# Edits to a nanobody designed against a DUF4242 domain-containing protein

The target was a bacterial DUF4242 domain-containing protein.

Target sequence: MAPMHTYMVDCDLPGMTREQLAGSQARIQRACEQAAARGDVVRYLRAIWVPVDGRVMYLFQAPDATAVEAVCRAAEVPFLRVVDAVDGNGL

Starting nanobody, numbered sequentially: QVQLVESGGGLVQPGGSLRLSCAASGFISGFIIMGWYRQAPGKQRELVARFATEFFTTYADSVKGRFTISGDNAKNTVYLQMNSLKPEDTAVYYCNAKVRLSSSSGILQDYWGQGTQVTVSS

Computed backbone of the complex, before any changes:
Amino acid sequence: MAPMHTYMVDCDLPGMTREQLAGSQARIQRACEQAAARGDVVRYLRAIWVPVDGRVMYLFQAPDATAVEAVCRAAEVPFLRVVDAVDGNGL
Amino acid sequence: QVQLVESGGGLVQPGGSLRLSCAASGFISGFIIMGWYRQAPGKQRELVARFATEFFTTYADSVKGRFTISGDNAKNTVYLQMNSLKPEDTAVYYCNAKVRLSSSSGILQDYWGQGTQVTVSS
């Protein structure tokens, strides 16, 4: 049984609108449900959006980064990187 | 290592239409973000449109409603449909592609085409 880790998905999406962000979150949630149906546990937590910089970071819990990448590709969320992260409140 | 081939420029009358295309070739290991920039004589290069996916497109205000960007991810190709062209749209149009180097670095490498001339005049 693989332990769950937190992942940050870093995206550079200048000009993104609130509607596009909301749509991306709905697609992510659907992709996570489809992954769960295949036995791949990927839990979406939240997004942090910095509109002035055109940056958005999506947070996940998953057993590895590959599972997160597959969800993001299925949700059509183009990303710069997927990196291991730690929630400072959980230290 | 990535080459961009633009096509579709030319001379057109005001109110006319043109369709630009740009194909990326070479080694591509990650997601591509593609787009079009333009530069008129004596002016700085400006963004026209950017395509990451059909859900993430961006337009300059000056072209919104007249230009449509679309892409074919299987072919690493982006298209710019330019309708209702105006003399102010006259410029060299450059294709840009941003290619991910690795999933862990967060670095995109920029590639530029040679440019294609669009001229709108009576």
């Amino acid at each position: 049984m693989a332990p769950m880790h937190t992942y940050m998905v870093d995206c550079d999406l200048p000009g993104m609108t609130r509607e596009q962000l909301a749509g991306s979150q709905a697609r992510i949630q659907r992709a996570c449900e489809q992954a769960a149906a295949r036995g791949d546990v990927v839990r979406y937590l939240r997004a942090i959006w910095v509109p002035v910089d055109g940056r958005v970071m999506y947070l996940f819990q998953a057993p590895d980064a590959t599972a997160v990448e597959a969800v993001c590709r299925a949700a059509e969320v183009p990303f710069l990187r997927v990196v291991d992260a730690v929630d400072g409140n959980g230290l | 290592q990535v080459q961009l081939v633009e096509s579709g420029g030319g001379l057109v009358q005001p109110g006319g239409s043109l369709r630009l295309s740009c194909a990326a070739s070479g080694f591509i290991s990650g997601f591509i973000i593609m787009g079009w920039y333009r530069q008129a004589p004596g002016k700085q290069r400006e963004l026209v449109a950017r395509f990451a996916t059909e859900f993430f497109t961006t337009y300059a205000d000056s072209v919104k409603g007249r230009f449509t960007i679309s892409g074919d991810n299987a072919k690493n190709t982006v298209y710019l449909q330019m309708n209702s062209l105006k003399p102010e749209d006259t410029a060299v149009y450059y294709c840009n592609a941003k290619v991910r180097l690795s999933s862990s670095s967060g670095i995109l490498q920029d590639y530029w085409g040679q440019g294609t001339q669009v001229t709108v005049s009576s």

All structures and outcomes described here were computed, not measured experimentally.

## Round 1: F55L

F55 in the nanobody's CDR2 lay against target R27 and E76 and made a backbone hydrogen bond to target Q20. Once F55L was introduced, the predicted interaction with the target weakened. No reliable binding mode emerged, perhaps because the smaller leucine alone offered too little surface. The starting design remained the parent sequence, the best so far and the basis for each comparison.

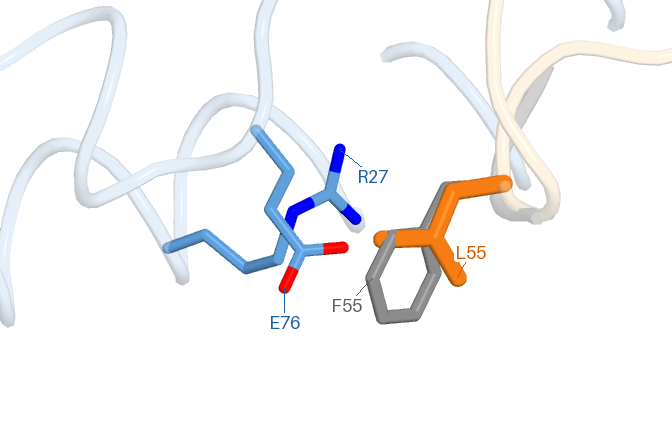
F55L near target R27 and E76, with the old side chain gray, the new one orange and target residues blue. Here and below, any dashes link polar atoms that lie close in one sampled model; some don't hold up in repeat predictions, and the text doesn't count them.

## Round 2: F55L/T58N/K98R/S103R

F55 had the contacts above, and T58 hydrogen-bonded to the target's P14 backbone. In CDR3, K98 had no steady partner and S103 grazed target L80 and R81. In this variant, the predicted interaction was strengthened, and it became the parent sequence.

L55 still met target R27 and E76, N58 bonded to the target's G15 backbone, and R98 formed a salt bridge with target D12, although R103 approached the like-charged target R73. Binder F31, I33 and G106 gained contacts with target L80, D12 and R55, respectively. Since F55L alone had fared worse, its companions probably supplied the gain, plausibly through the salt bridge.

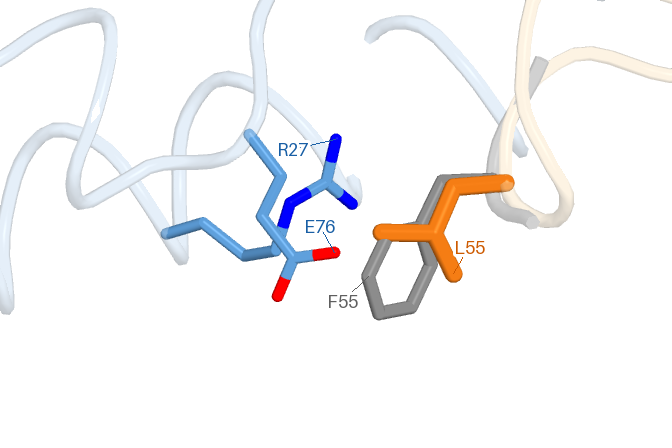
F55L beside target R27 and E76.

## Round 3: L108P

L108 in CDR3 rested against target D12 and L80. The L108P variant's predicted grip was looser than before, and the edit was dropped. P108 touched only L80, and the nanobody shifted, losing F31's contact with target L80 and the backbone hydrogen bonds from T57 to target Q20 and G106 to target R55. Proline's constrained backbone may have distorted the loop.

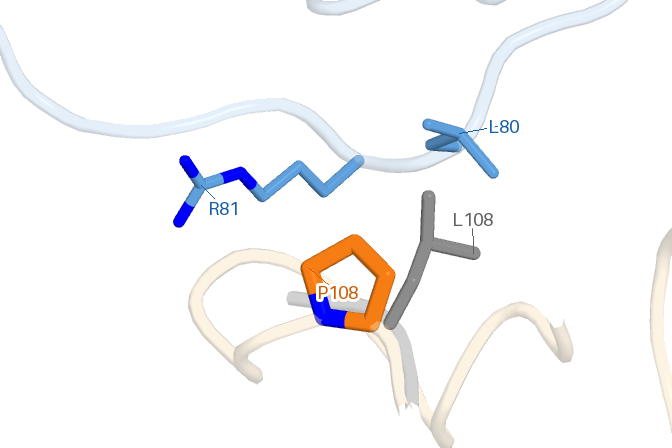
L108P near target L80 and R81, with the old binder overlaid on the new pose.

## Round 4: E54P

E54 in CDR2 had no steady target contact. Once E54P was introduced, the modelled interaction strengthened, and the edit joined the parent sequence. P54 had no steady partner either, so contacts did not explain the gain. Proline may have stiffened the loop, or removing a negative charge may have helped near target E76.

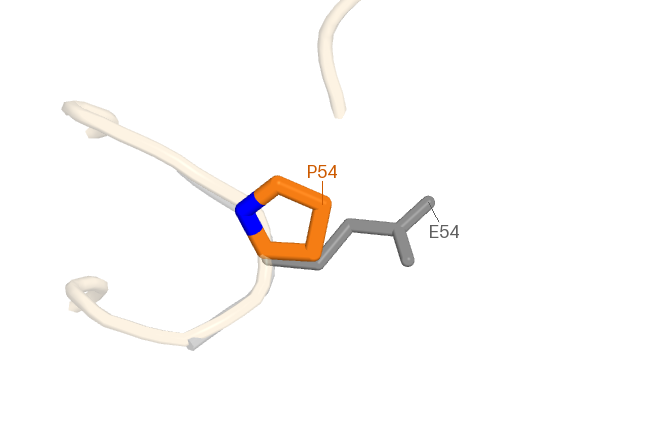
E54P, with no target residue close enough to draw.

## Round 5: L55F/G106K

L55 lay against target R27 and E76, while G106 in CDR3 made a backbone hydrogen bond to target R55. In the L55F/G106K variant, the computed interaction was weakened, and neither edit was kept. F55 retained leucine's contacts, but K106 lost the bond and sat near the positive target R81, and I33 left target D12. Charge repulsion made G106K the likelier cause.

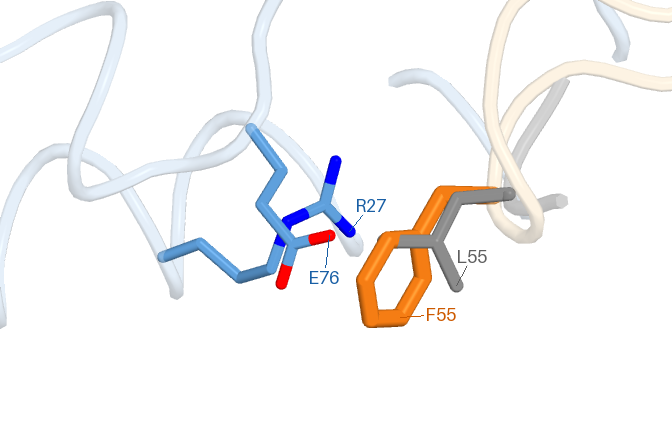
L55F beside target R27 and E76.

## Round 6: F31V/R50S

F31 in CDR1 covered target P78, F79 and L80, and R50 in CDR2 leaned on target P14 and bonded to its backbone. The variant's predicted grip was far looser than before, and it was discarded. It could not be placed reliably, possibly because both shorter side chains fell short of their partners.

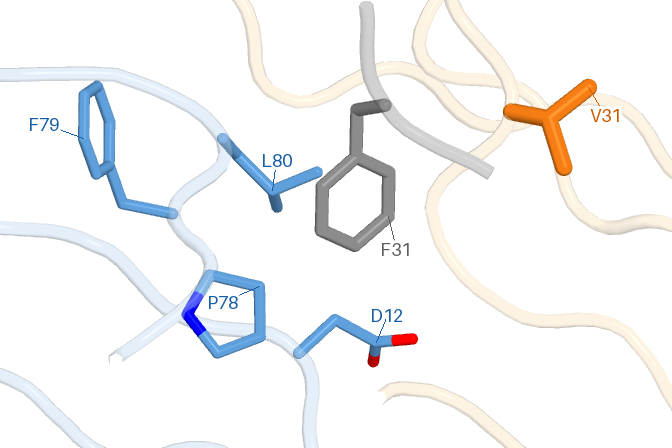
F31V overlaid on the earlier design's pose, with target D12, P78, F79 and L80.

## Round 7: R100V/R103Y

In CDR3, R100 touched target L80 and bonded to its backbone, while R103, still near target R73, now formed a salt bridge with target E69. Once R100V/R103Y was introduced, the predicted interaction weakened sharply, and the pair was rejected. The binding mode became uncertain. Losing arginine's reach and charge may have mattered, but the edits could not be separated.

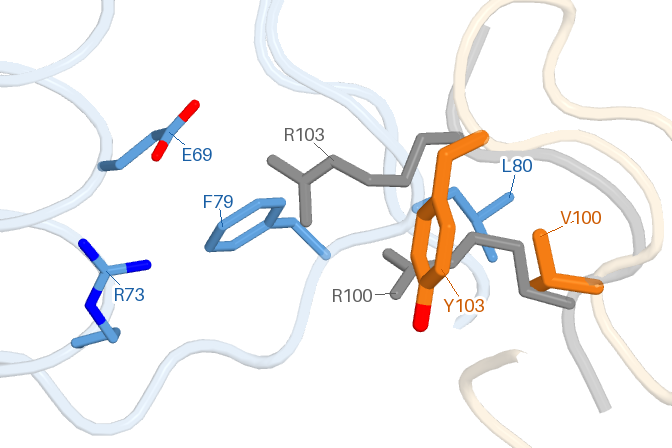
R103Y and R100V with target E69, R73, F79 and L80.

## Round 8: R50F/N58S/R98S/R100S

R50 and N58 engaged the target's P14–G15 loop, R98 paired with target D12, and R100 held target L80. In this variant, the modelled interaction was greatly weakened, and the parent sequence stood. No dependable complex was obtained, probably because polar anchors were removed across the interface at once.

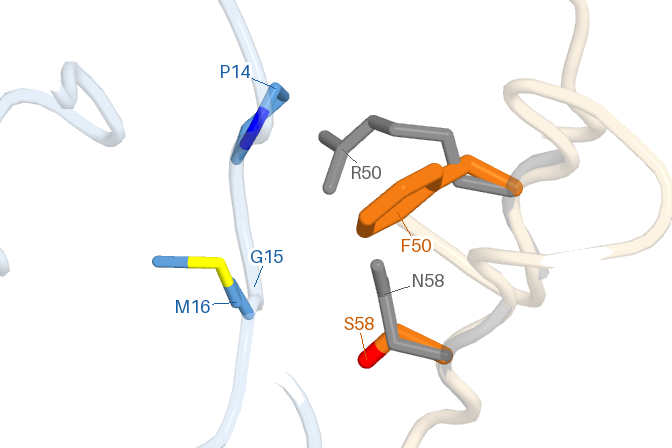
R50F and N58S overlaid on the earlier design's pose, with target P14, G15 and M16.

## Round 9: F31L/S104P/L108I

F31 covered target P78 to L80, S104 in CDR3 brushed target R81, and L108 touched target D12 and L80. The variant's predicted grip was much looser than before, and it was set aside. Its placement was uncertain. Reshaped side chains around target L80, or a proline bending CDR3, could have been responsible.

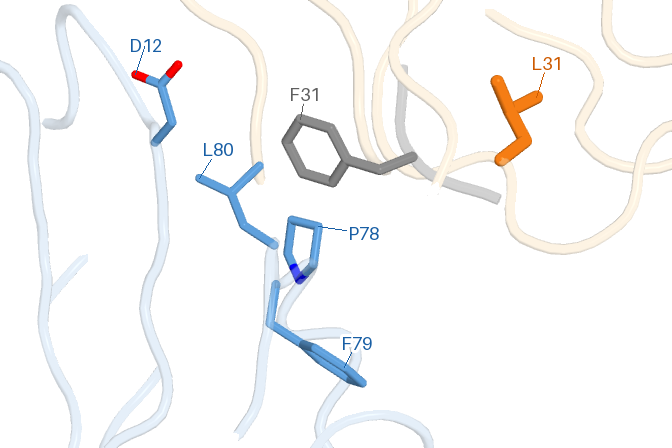
F31L with target D12, P78, F79 and L80.

## Round 10: F31I/R50V

F31 lay over target P78 to L80, and R50 held target P14. Once F31I/R50V was introduced, the computed interaction weakened greatly, and neither edit was retained. No clear binding mode remained. As in round 6, both residues had been shortened together, leaving their separate contributions unresolved.

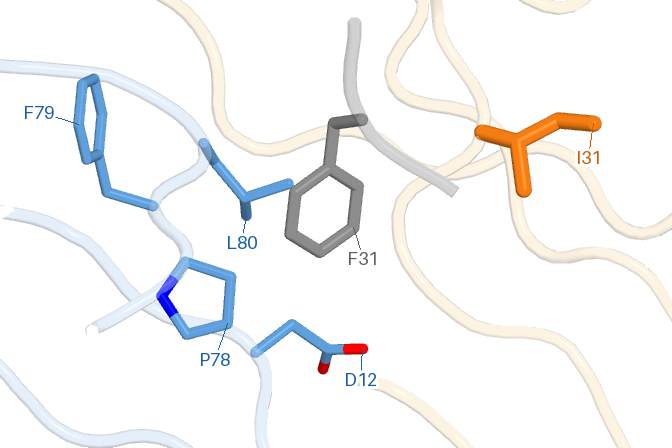
F31I overlaid on the earlier design's pose, with target D12, P78, F79 and L80.

## Round 11: N58D/G106F

N58 touched target G15 and bonded to the target's P14 backbone, while G106 bonded to target R55. In the N58D/G106F variant, the predicted interaction was severely weakened, and both edits were dropped. The complex was poorly defined. Aspartate cannot donate asparagine's side-chain hydrogen bond, and phenylalanine may have crowded a position suited to glycine.

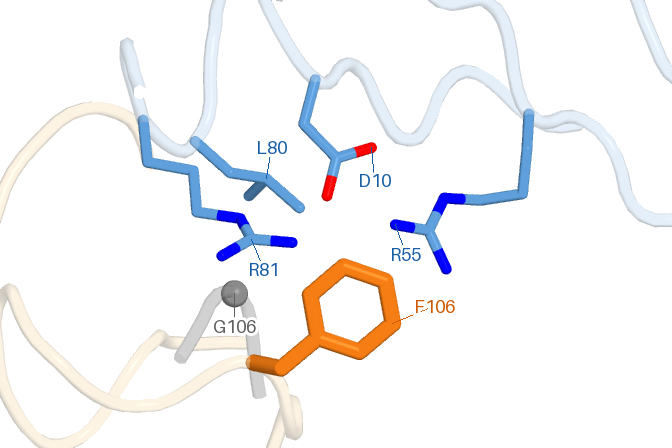
G106F with target D10, R55, L80 and R81.

## Round 12: I33S/L108V

I33 in CDR1 lay against target D12, and L108 against target D12 and L80. The variant's predicted grip was far tighter than before, and it became the parent sequence.

S33 had no steady contact, whereas V108 kept both partners. Binder I32 reached target L80, N58 bonded to target Q20, and R98 met target P14, while F31 lost its contacts altogether. The smaller side chains may have let the loops settle differently, with less hydrophobic bulk beside the charged D12, though neither edit was tested alone.

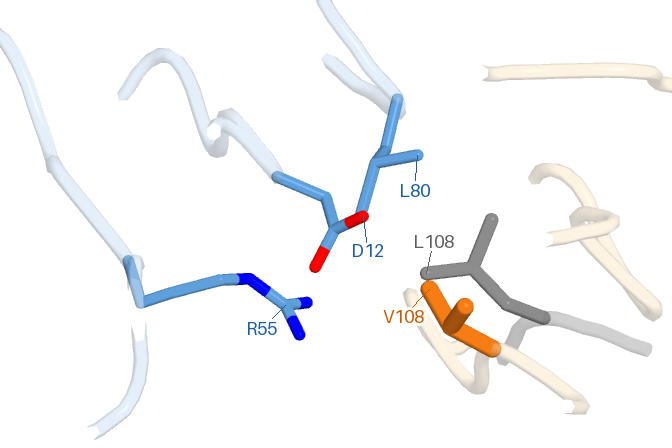
L108V with target D12, R55 and L80.

## Round 13: F56H/S105D

F56 in CDR2 nestled among target L13, M16, Q20 and P78, and S105 in CDR3 made a backbone hydrogen bond to target R81. Once F56H/S105D was introduced, the modelled interaction weakened, and the pair was discarded.

H56 kept L13 and P78 and bonded to target S24, but lost M16 and Q20. D105 only grazed R81, and L55 lost its backbone bond to target Q20. The smaller, polar ring probably suited this largely hydrophobic patch less well.

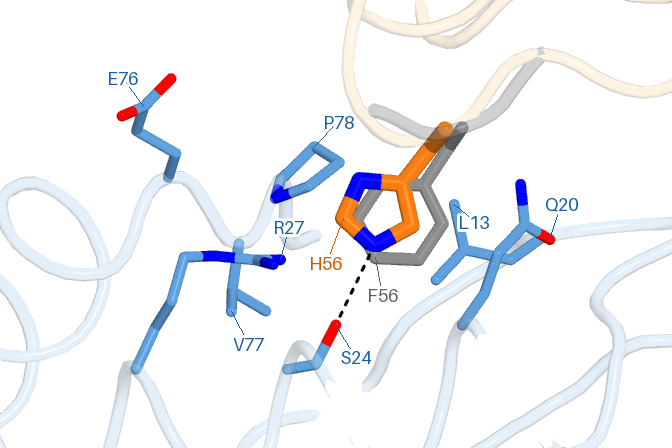
F56H with target L13, Q20, S24, R27, E76, V77 and P78.

## Round 14: I32R/F56N/N58V/V108N

I32 touched target L80, F56 filled its hydrophobic patch, N58 engaged target G15 and Q20, and V108 met target D12 and L80. In this variant, the predicted interaction was greatly weakened, and it was rejected. No reliable arrangement emerged, plausibly because hydrophobic side chains had turned polar while position 58 lost its hydrogen-bonding amide.

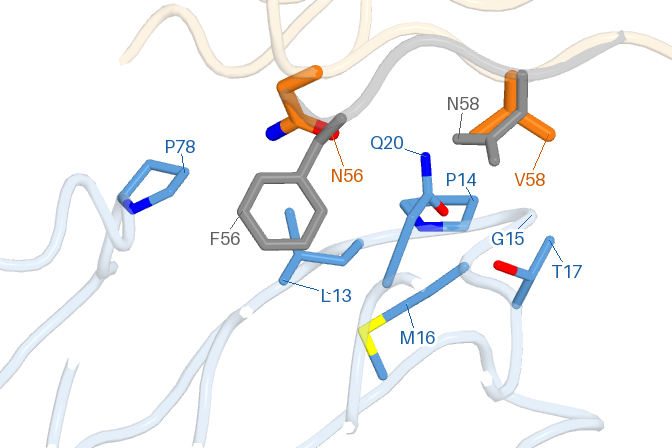
F56N and N58V overlaid on the earlier design's pose, with target L13, P14, G15, M16, T17, Q20 and P78.

## Round 15: R103S/S105D

R103 now only skimmed target L80 and R81, and S105 bonded to R81 through its backbone. The variant's predicted grip was about as tight as before, and the parent sequence was kept. S103 and D105 made only glancing contacts, the bond to R81 having gone. Both positions appeared tolerant, which pointed to F56H as the likelier liability in round 13.

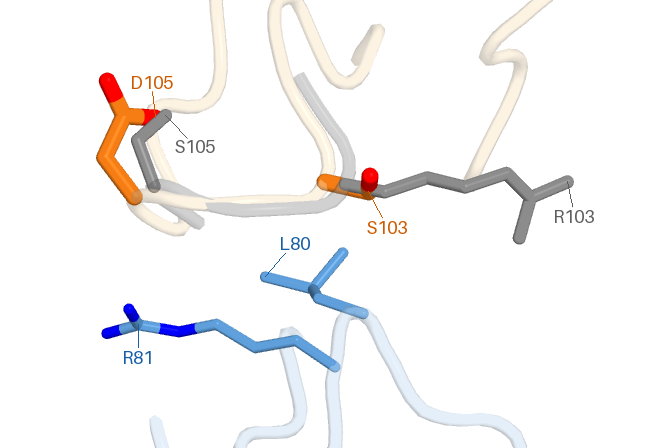
R103S and S105D near target L80 and R81.

## Round 16: T57F/V108Y

T57 in CDR2 made a backbone hydrogen bond to target Q20, and V108 rested on target D12 and L80. Once T57F/V108Y was introduced, the computed interaction weakened sharply, and neither edit was carried forward. The nanobody had no well-defined placement. Either aromatic ring may have been too bulky for its site.

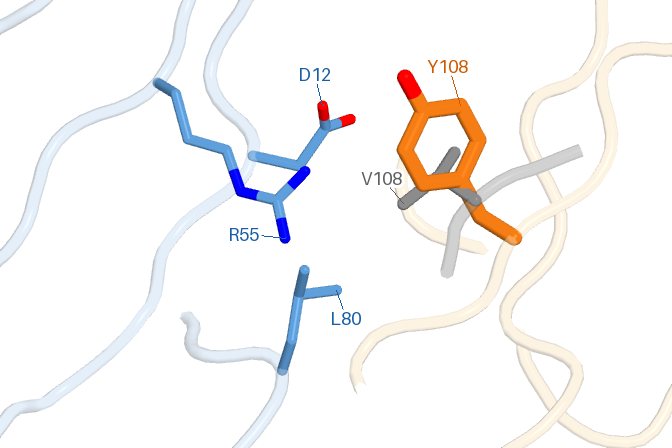
V108Y overlaid on the earlier design's pose, with target D12, R55 and L80.

## Round 17: I28T/F31I/I32S

In CDR1, I28 and F31 had no steady contacts, while I32 touched target L80. In this variant, the predicted interaction was strengthened, and it became the parent sequence.

T28 and I31 stayed free of steady contacts, but S32 lay against target D12 and hydrogen-bonded to both its side chain and backbone. R98 lost its contact with target P14. A hydroxyl suits aspartate, making I32S the likeliest contributor, although it was not isolated. F31 was evidently replaceable in this background.

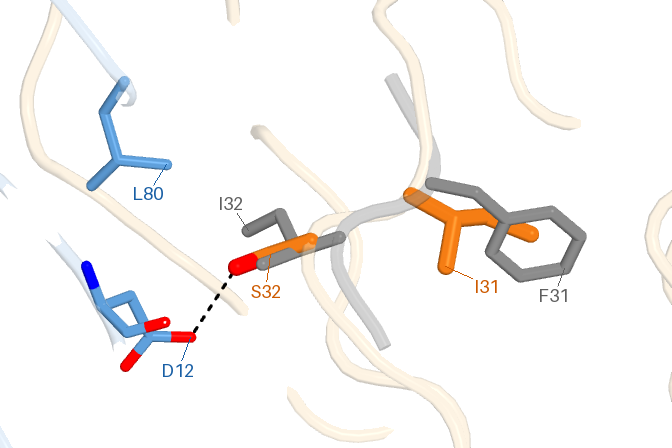
I32S and F31I with target D12 and L80.

## Round 18: S33Y/N58R/S104R

S33 grazed target D12 and P14, N58 bonded to target Q20 and the G15 backbone, and S104 brushed target R81. The variant's predicted grip was far looser than before, and it was dropped.

Y33 reached target P14 and R50 bonded to that residue's backbone, but R58 touched G15 without either hydrogen bond, and R104 still only grazed R81. S32 and V108 lost contacts with target D12. The larger side chains probably disturbed the close fit around the target's D12–G15 stretch.

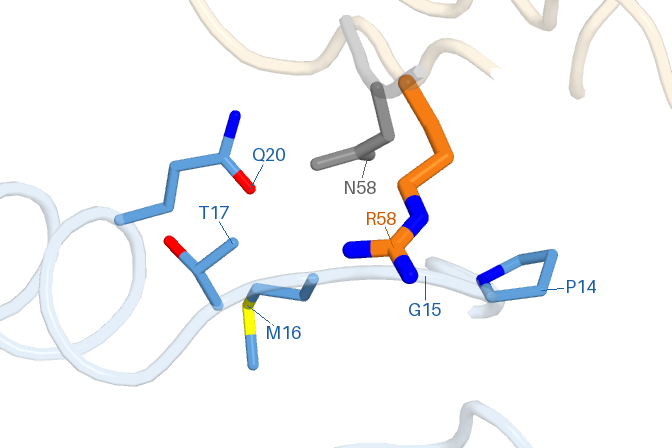
N58R with target P14, G15, M16, T17 and Q20.

## Round 19: R50K/F56S/S104I/V108L

R50 leaned on target P14, F56 filled its hydrophobic patch, S104 brushed target R81, and V108 touched target D12 and L80. Once these edits were introduced, the predicted interaction weakened greatly, and they were rejected. The binding mode was unresolved. Loss of the F56 ring was a plausible cause, though the other edits may have contributed.

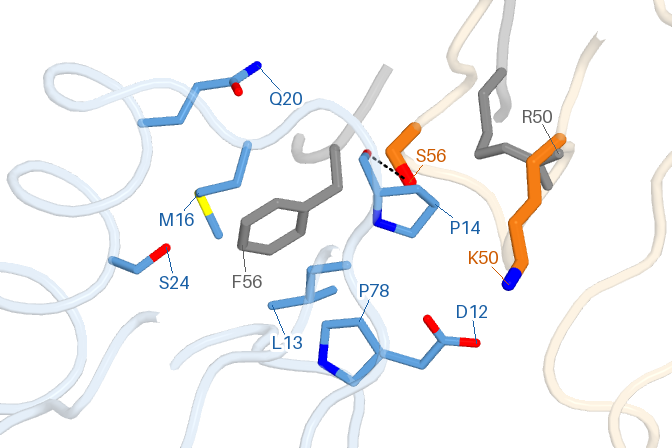
F56S and R50K overlaid on the earlier design's pose, with target D12, L13, P14, M16, Q20, S24 and P78.

## Final design

The best design came from round 17 and carried I28T/F31I/I32S/I33S/E54P/F55L/T58N/K98R/S103R/L108V. Its interface was modelled with confidence, and it was predicted to bind far better than the starting nanobody.

Final sequence: QVQLVESGGGLVQPGGSLRLSCAASGFTSGISSMGWYRQAPGKQRELVARFATPLFTNYADSVKGRFTISGDNAKNTVYLQMNSLKPEDTAVYYCNARVRLSRSSGIVQDYWGQGTQVTVSS

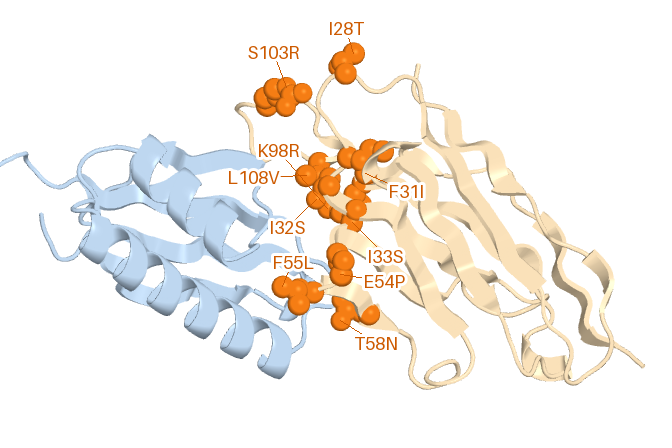
The final complex, with the target pale blue, the binder pale orange and side chains differing from the start as orange spheres.

## What the target wants from a binder

In CDR2, the predictions favored phenylalanine at 56 against target L13, M16, Q20 and P78, and asparagine at 58 for hydrogen bonds to target G15 and Q20. The backbones of L55 and T57 also held Q20, while R50 and T53 rested on target P14 and P78, respectively. Proline was favored at 54 despite making no steady contact.

Around target D12, the predictions favored the small polar S32, a salt bridge from R98 and a small residue at 33. The compact V108 spanned target D12 and L80, R100 also lay against L80, and G106 offered its backbone to target R55. Binder positions 103 and 105 appeared more permissive.

The predictions argued against proline at 108, smaller polar residues at 56, bulk at 33, 57, 106 or 108, positive charge at 106, and replacing R50, N58 or R100. Apart from the proline, these cautions rested on combined edits and could not be assigned firmly to single positions.